# Antibody recognition of ribosome-binding factor A

The surface covered in this study, on ribosome-binding factor A from Bacillota, draws on three stretches of the protein: the N-terminus and first helix, a loop bearing a lysine, an aspartate and a leucine, and a helix end that runs into an arginine-bearing loop. Charged and aliphatic side chains lie close together here. The binder is an antibody Fv, with each chain numbered sequentially.

Target sequence: MGIRQEKINEQTQRELNEIIRSVKDYRITSVLFNITAARVSKDLSVAKIYYSALPTGKNAVDIKEINKGLVSANGYIRSELAKRLNLRITPKLTFEFDNTVEKAMHIEKVLKEIDDESINKQNS

Starting Fv: VH: QVKLVQSGAEVKKPGASVKVSCKASGYTFTDNDIAWVRQAPGQGLEWIGEIDPYNGNANYAQKFQGRATMTADTSTSTVYMELSSLRSEDTAVYYCARISDDKQGMDVWGQGTTVTVSS VL: DIQMTQSPSSLSASVGDRVTITCQASQDISGYLNWYQQKPGKAPKLLIYYADSLESGVPSRFSGSGSGTDYTFTISSLQPEDIATYYCQQMVFTPVTFGGGTKVEIK

The predicted pose of the binder on its target:
């Protein structure tokens, strides 16, 4: 059930991370882009692809622009996936921003601010 | 009520072509891919390929690429499989089968069409 | 291509016996494994899909299990009408491939 689907999800994620490196759209290449999960439907018709994006240098993360880049590259990405997986039917791909990494970094920042505040009170 | 009805038996000489029909009824014809599978006498099952009747796109096993041609006629709810350059080893029963997307399986089969290739 | 190795190629058992057939895929097929029954002179019939899901109208004495590369088909109590050849199949990867079949006979 979940364990069975886990293997095809893992294979899809791994291959997509490889494929995304060959996408040349600057809206994708300008950020630290990573496929964090794939969820392939049981009938193999669709796959929801989760991604993270982190800033690089001066390049801020703009999810709307990244999504436009992914829509533009969708046909290429799907065609490359079909070649690599040899699926009889290649799922249609939809991409969704995974803000789990961003949320984790925010929590760490808040915890650090609380710790620093406690130290300051102790020293005052 | 869902059924696939195939054309009758064929006897052919080597080098000829055969065209087998598969008429679908009891469901929306364009909703499902149709596969073709053959079985030589005393042997197992061999996938030839499949066709999406919605857009006419077909995929073939490499062994049959260039010899097999699948088409669909939505006005008659019928798929066809043509095999050219026949050899004696093409003697088999040819089945059409409906592919169920939610099962990823062939859930309805035609009755089979015997094709005999003899010199 | 994914090779589907089915064992045994034939077996003979008594009415009421438990019958077990195995199928091994040459790579992980994520549970997308089907079992078909073919009686002499008839088209194959889907019995089990997705390793362990019973097709509508199939008697409960038929079952399947497995994951990854290794799958098992079981008839809990063999009946005279179960004389047939049984095939495993995967169709999630191209090309679609079948096992070699297991002929089941009554002693």

All structures and binding effects are computed, with none measured by experiment. Each mutant is compared with the parent sequence, meaning the best design up to that point.

## Light-chain Tyr50 to Thr

This substitution is predicted to destabilize the complex. In the parent, Tyr50 of CDR-L2 rests against target Lys42, and its backbone hydrogen-bonds to target Arg4. The mutant cannot be placed reliably, so its contacts are unknown, although losing the ring may cost it support from Lys42 in this setting.

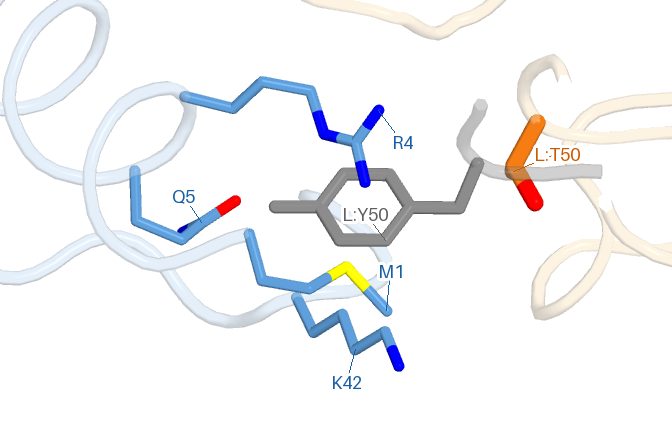
Light-chain Tyr50 to Thr near target Met1, Arg4, Gln5 and Lys42, with the old side chain gray, the new one orange and target residues blue. In every panel, a dashed line is a polar contact in that particular model; the text counts only contacts that most of the models share.

## Light-chain Tyr32 to Ala

Alanine here is predicted to diminish binding sharply. Tyr32 of CDR-L1 joins two stretches of the target, hydrogen-bonding to Gln5 and the Lys42 backbone while lying against Lys42 and Leu44. A methyl group presumably cannot span them, and no dependable binding mode emerges.

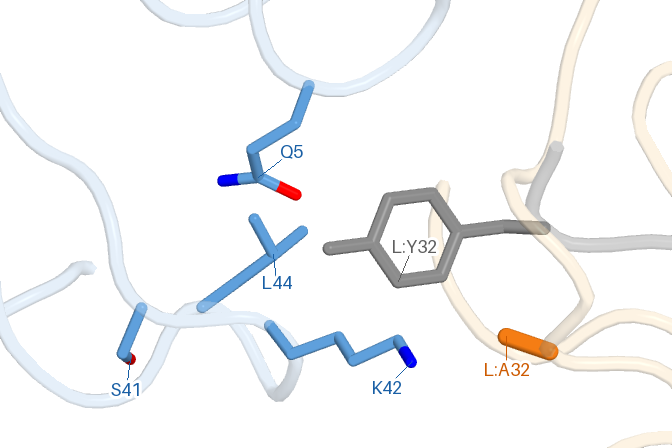
Light-chain Tyr32 to Ala beside target Gln5, Lys42 and Leu44.

## Heavy-chain Asp101 to Leu and light-chain Tyr32 to Trp

Together these are predicted to destabilize the complex severely. Asp101 of CDR-H3 only grazes target Asp43, whereas Tyr32 is closely engaged. Tryptophan keeps an aromatic face but lacks the hydroxyl, which makes it the likelier cause. With both changed and the mutant's placement uncertain, that remains an inference.

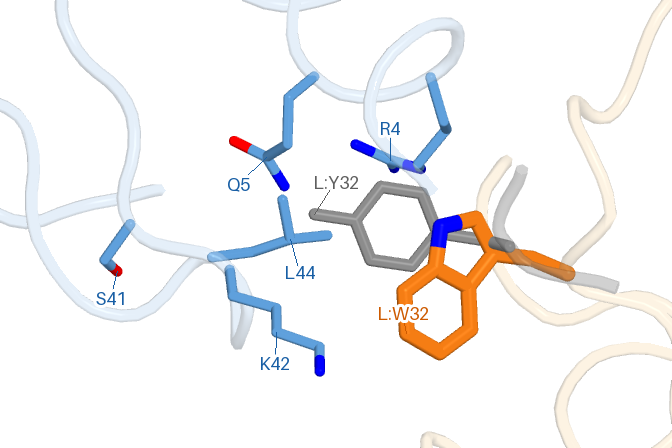
Light-chain Tyr32 to Trp among target Arg4, Gln5, Lys42 and Leu44.

## Heavy-chain Asp33 to Met

Methionine at this CDR-H1 position is predicted to stabilize the complex. The aspartate brushes target Arg88 and Ile89, and the methionine brushes only Arg88, so direct contacts do not explain the gain. Removing a carboxylate that forms no salt bridge may reduce the cost of shedding water. Met33 enters the parent sequence.

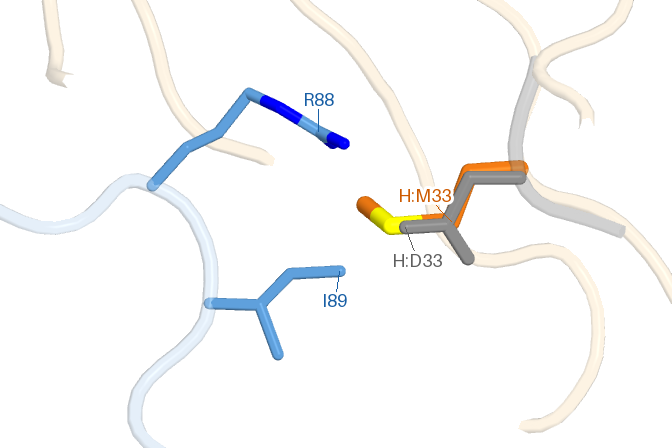
Heavy-chain Asp33 to Met near target Arg88 and Ile89.

## Light-chain Tyr50 to Gln

Predicted binding falls steeply with glutamine. In the current parent, Tyr50 lies against target Met1, Arg4 and Lys42 and keeps its backbone hydrogen bond to Arg4. A flexible amide may be a poor replacement for the ring among these long side chains, though the mutant's position is unresolved.

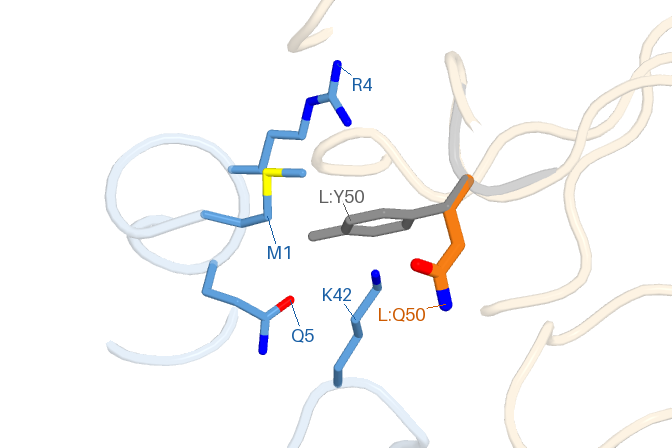
Light-chain Tyr50 to Gln, overlaid on the parent's pose, with target Met1, Arg4 and Lys42.

## Light-chain Tyr32 to Asn

The complex is predicted to be much less stable with asparagine. Besides making its hydrogen bonds, Tyr32 now contacts target Gln5, Ile8, Lys42 and Leu44. Asparagine can hydrogen-bond but probably lacks the necessary reach and nonpolar surface. No clear docking arrangement results.

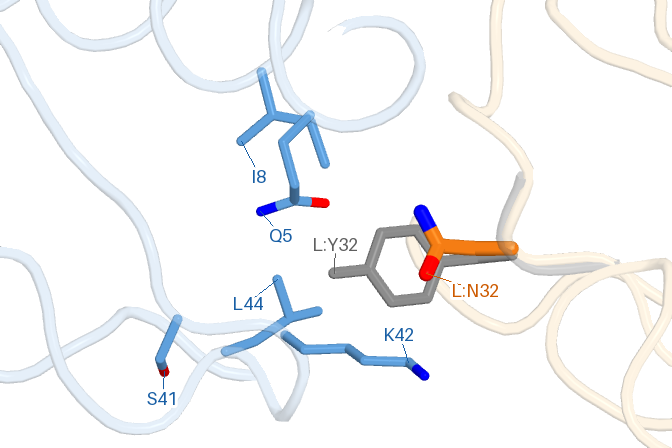
Light-chain Tyr32 to Asn, overlaid on the parent's pose, with target Gln5, Ile8, Lys42 and Leu44.

## Light-chain Asp28 to Gln and Tyr32 to Glu

This pair is predicted to diminish binding greatly. It removes an acid lying against target Lys7 and replaces the Tyr32 ring with a carboxylate, which would probably sit poorly beside target Ile8 and Leu44. The mutant has no trustworthy placement, and the two effects cannot be separated.

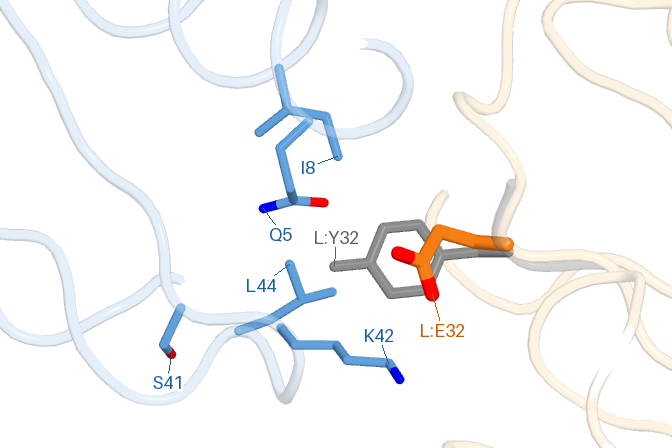
Light-chain Tyr32 to Glu, overlaid on the parent's pose, with target Gln5, Ile8, Lys42 and Leu44.

## Light-chain Phe93 to Tyr

Adding a hydroxyl to this CDR-L3 ring is predicted to boost binding. Phenylalanine rests on target Leu87, and tyrosine keeps that contact while gaining a hydrogen bond to target Gln11. The benefit plausibly comes from reaching a polar partner without giving up nonpolar packing. Tyr93 is carried forward.

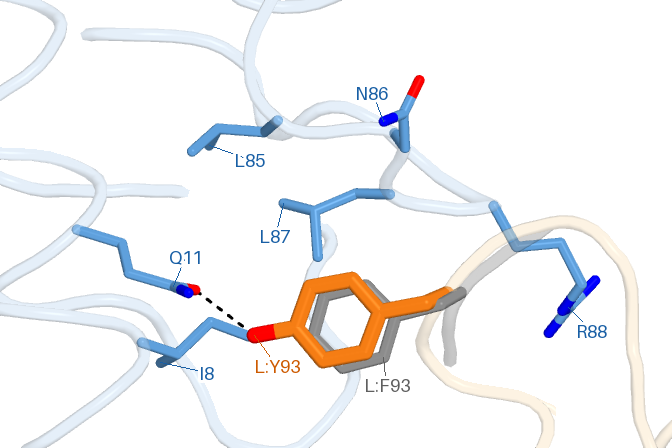
Light-chain Phe93 to Tyr near target Gln11 and Leu87.

## Light-chain Gly31 to Ala and Val92 to Thr

A large loss of stability is predicted for this mutant. Thr92 keeps the main-chain hydrogen bond to target Arg88 but loses valine's contact with target Leu44, perhaps because a hydroxyl suits that leucine less than a methyl does. Gly31 skims target Arg4, while Ala31 has no lasting contact. The Fv shifts, and light-chain Asp28 leaves target Lys7 for Arg4. Either substitution could be responsible.

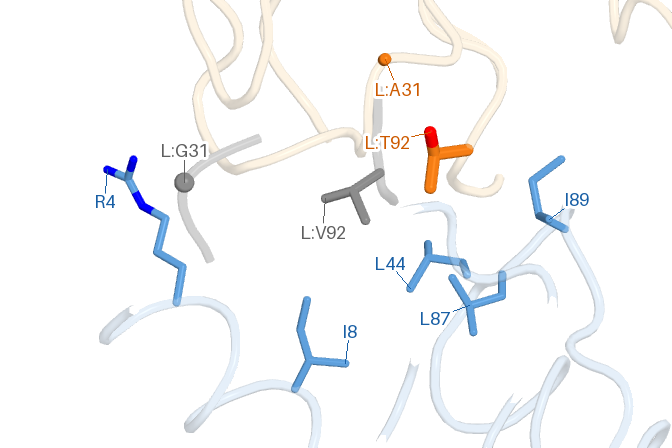
Light-chain Gly31 to Ala and Val92 to Thr with target Arg4, Ile8, Leu44 and Leu87.

## Light-chain Asp28 to Thr

Threonine is predicted to destabilize the complex markedly. Asp28 lies against target Lys7, which the neutral threonine hardly reaches. Light-chain Ser30 also loses its hydrogen bond to the target Arg4 backbone, and Tyr32 its packing against target Lys42. Attraction between the acid and the lysine may therefore help to seat the whole of CDR-L1.

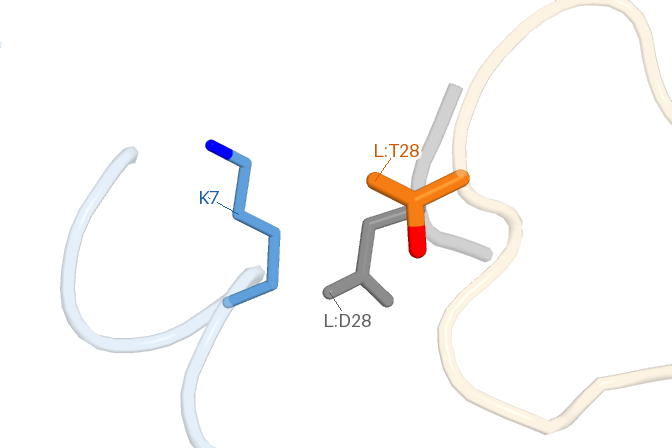
Light-chain Asp28 to Thr beside target Lys7.

## Light-chain Tyr32 to Trp

On its own, tryptophan is predicted to diminish binding drastically. The parent tyrosine hydrogen-bonds to target Gln5 and the Lys42 backbone and leans on Leu44, whereas the mutant finds no convincing position. Aromatic character seems insufficient, and the site probably needs both tyrosine's shape and its hydroxyl.

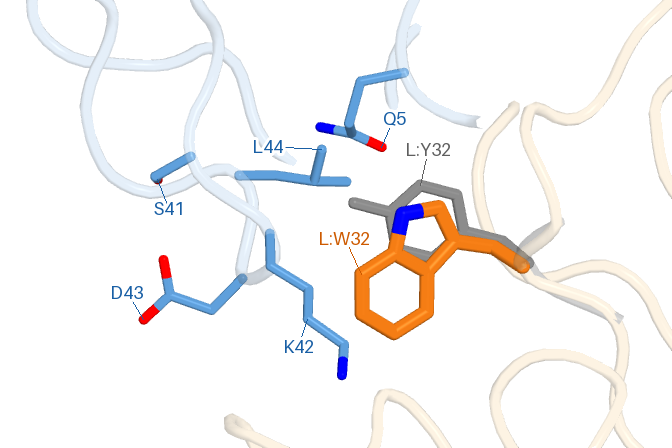
Light-chain Tyr32 to Trp, overlaid on the parent's pose, with target Gln5, Lys42 and Leu44.

## Light-chain Tyr50 to Thr and Val92 to Leu

The combination is predicted to stabilize the complex. Leu92 extends valine's contact with target Leu44 to Ile8 and Leu87, and keeps the main-chain bond to Arg88. Thr50 gives up target Arg4 and Lys42, settling against Met1 and Ile3 and pairing its backbone with that of Gly2. Light-chain Asp52 also bonds to the Gly2 backbone and Tyr32 gains target Ile3, although CDR-H3 loses some contacts.

Thr50 alone was unfavorable in the starting design, so its value appears to depend on context, perhaps on this new arrangement around the target's N-terminus. Both substitutions are retained.

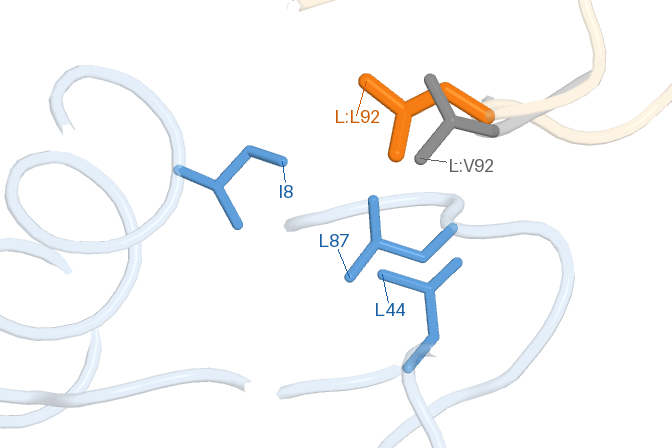
Light-chain Val92 to Leu among target Ile8, Leu44 and Leu87.

## Heavy-chain Met33 to Asn and Asp101 to Ser

Predicted binding improves with this pair. Position 33 remains in glancing contact with target Arg88, as does position 101 with target Asp43, so the contacts offer little explanation. Serine may relieve repulsion from Asp43, and asparagine, like methionine, leaves position 33 uncharged. Both join the parent, with the credit undivided.

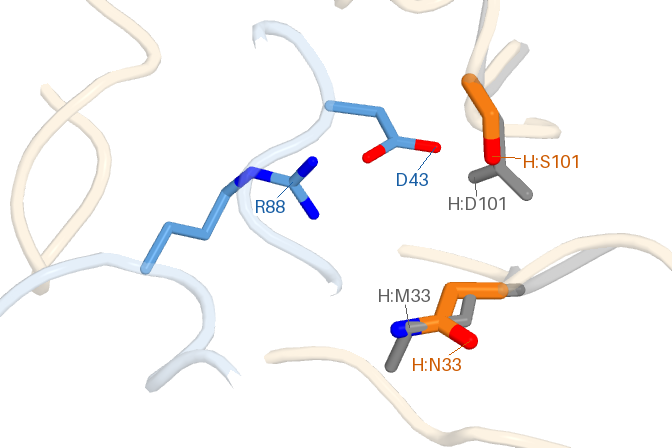
Heavy-chain Met33 to Asn and Asp101 to Ser with target Asp43 and Arg88.

## Heavy-chain Gly105 to Ala

This substitution is predicted to leave binding essentially unchanged. Neither residue at this CDR-H3 position makes sustained contact with the target, so the added methyl apparently has nothing to engage. The parent keeps glycine.

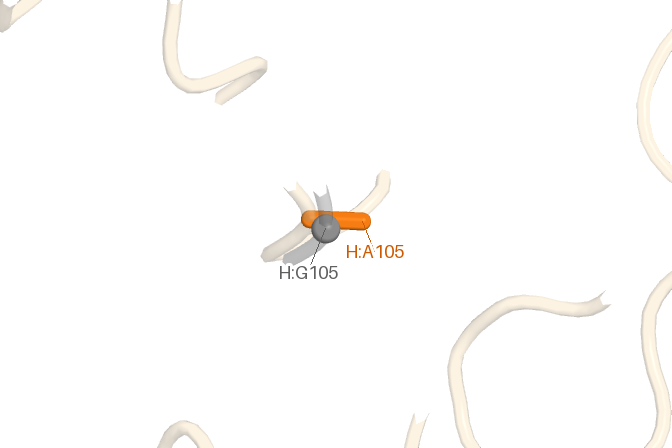
Heavy-chain Gly105 to Ala, with no target residue near enough to draw.

## Light-chain Ser30 to Tyr and Thr94 to Trp

These substitutions are predicted to destabilize the complex strongly. Ser30 pairs its backbone with that of target Arg4 and touches Ile8, but Tyr30 trades those interactions for Leu44. Trp94 keeps threonine's main-chain bond to target Asn86 and adds packing against Arg88 and a hydrogen bond to the Leu87 backbone. However, the Fv moves, and light-chain Tyr32 and Thr50 both lose target Ile3. The added bulk, at one site or both, probably pries the light chain from the target's N-terminus.

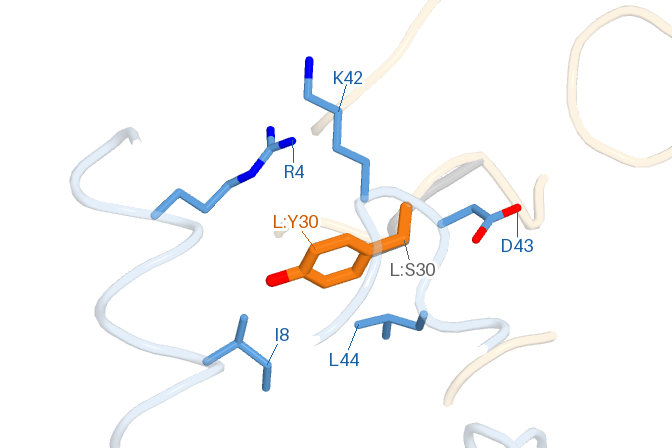
Light-chain Ser30 to Tyr, with the parent laid onto the new pose, near target Arg4, Ile8 and Leu44.

## Heavy-chain Ser101 to Arg and light-chain Leu92 to Val

No appreciable change in stability is predicted. Arg101 forms a salt bridge with target Asp43, which serine only skirts. Val92 retains target Leu44 and the main-chain bond to Arg88 but loses Ile8 and Leu87. The gain and loss may cancel, or both may be small. The parent stands.

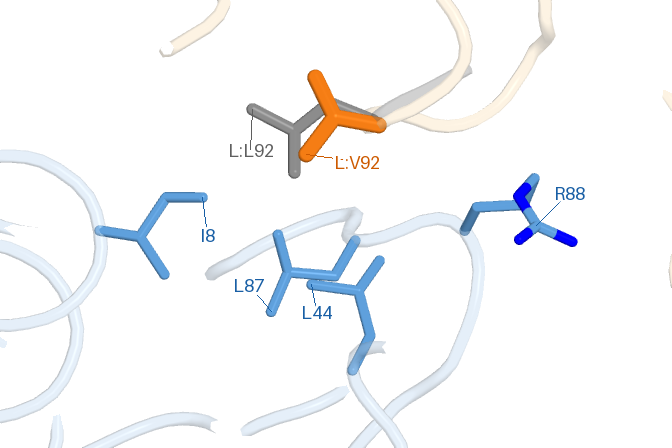
Light-chain Leu92 to Val among target Ile8, Leu44, Leu87 and Arg88.

## The resulting Fv

The best design carries heavy-chain Asn33 and Ser101 with light-chain Thr50, Leu92 and Tyr93. It is predicted to bind far better than the starting Fv, through a confidently modelled interface.

Final Fv: VH: QVKLVQSGAEVKKPGASVKVSCKASGYTFTDNNIAWVRQAPGQGLEWIGEIDPYNGNANYAQKFQGRATMTADTSTSTVYMELSSLRSEDTAVYYCARISSDKQGMDVWGQGTTVTVSS VL: DIQMTQSPSSLSASVGDRVTITCQASQDISGYLNWYQQKPGKAPKLLIYTADSLESGVPSRFSGSGSGTDYTFTISSLQPEDIATYYCQQMLYTPVTFGGGTKVEIK

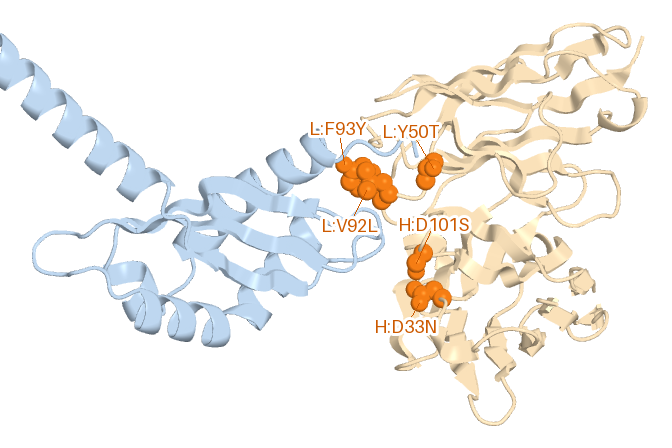
The final complex, with the target pale blue, the Fv pale orange and the substituted side chains as orange spheres.

## What the target asks of a binder

The predictions favor an interface carried mainly by the light chain. They call for tyrosine at position 32, linking target Gln5 to the Lys42 loop, and aspartate at 28, which forms a salt bridge with target Lys7 in the final model. Position 92 suits an aliphatic residue facing target Ile8, Leu44 and Leu87, and position 93 a tyrosine reaching from Leu87 to Gln11. Main-chain hydrogen bonds from light-chain positions 30, 50, 92 and 94 secure the target's N-terminal segment and its Asn86 to Arg88 loop.

On the heavy chain, Glu50, Ile99 and Gln104 surround target Arg88 with a countercharge, nonpolar packing and a hydrogen bond, though none of them was varied. The better designs drop the acids at heavy-chain 33 and 101.

The predictions disfavor every tested replacement of light-chain Tyr32 or Asp28, bulky rings at 30 and 94 together, and Thr92 paired with Ala31. Light-chain position 50 calls for caution, since single replacements of its tyrosine are unfavorable and threonine appears in an improved design only when introduced alongside Leu92, with Tyr93 and heavy-chain Met33 already present.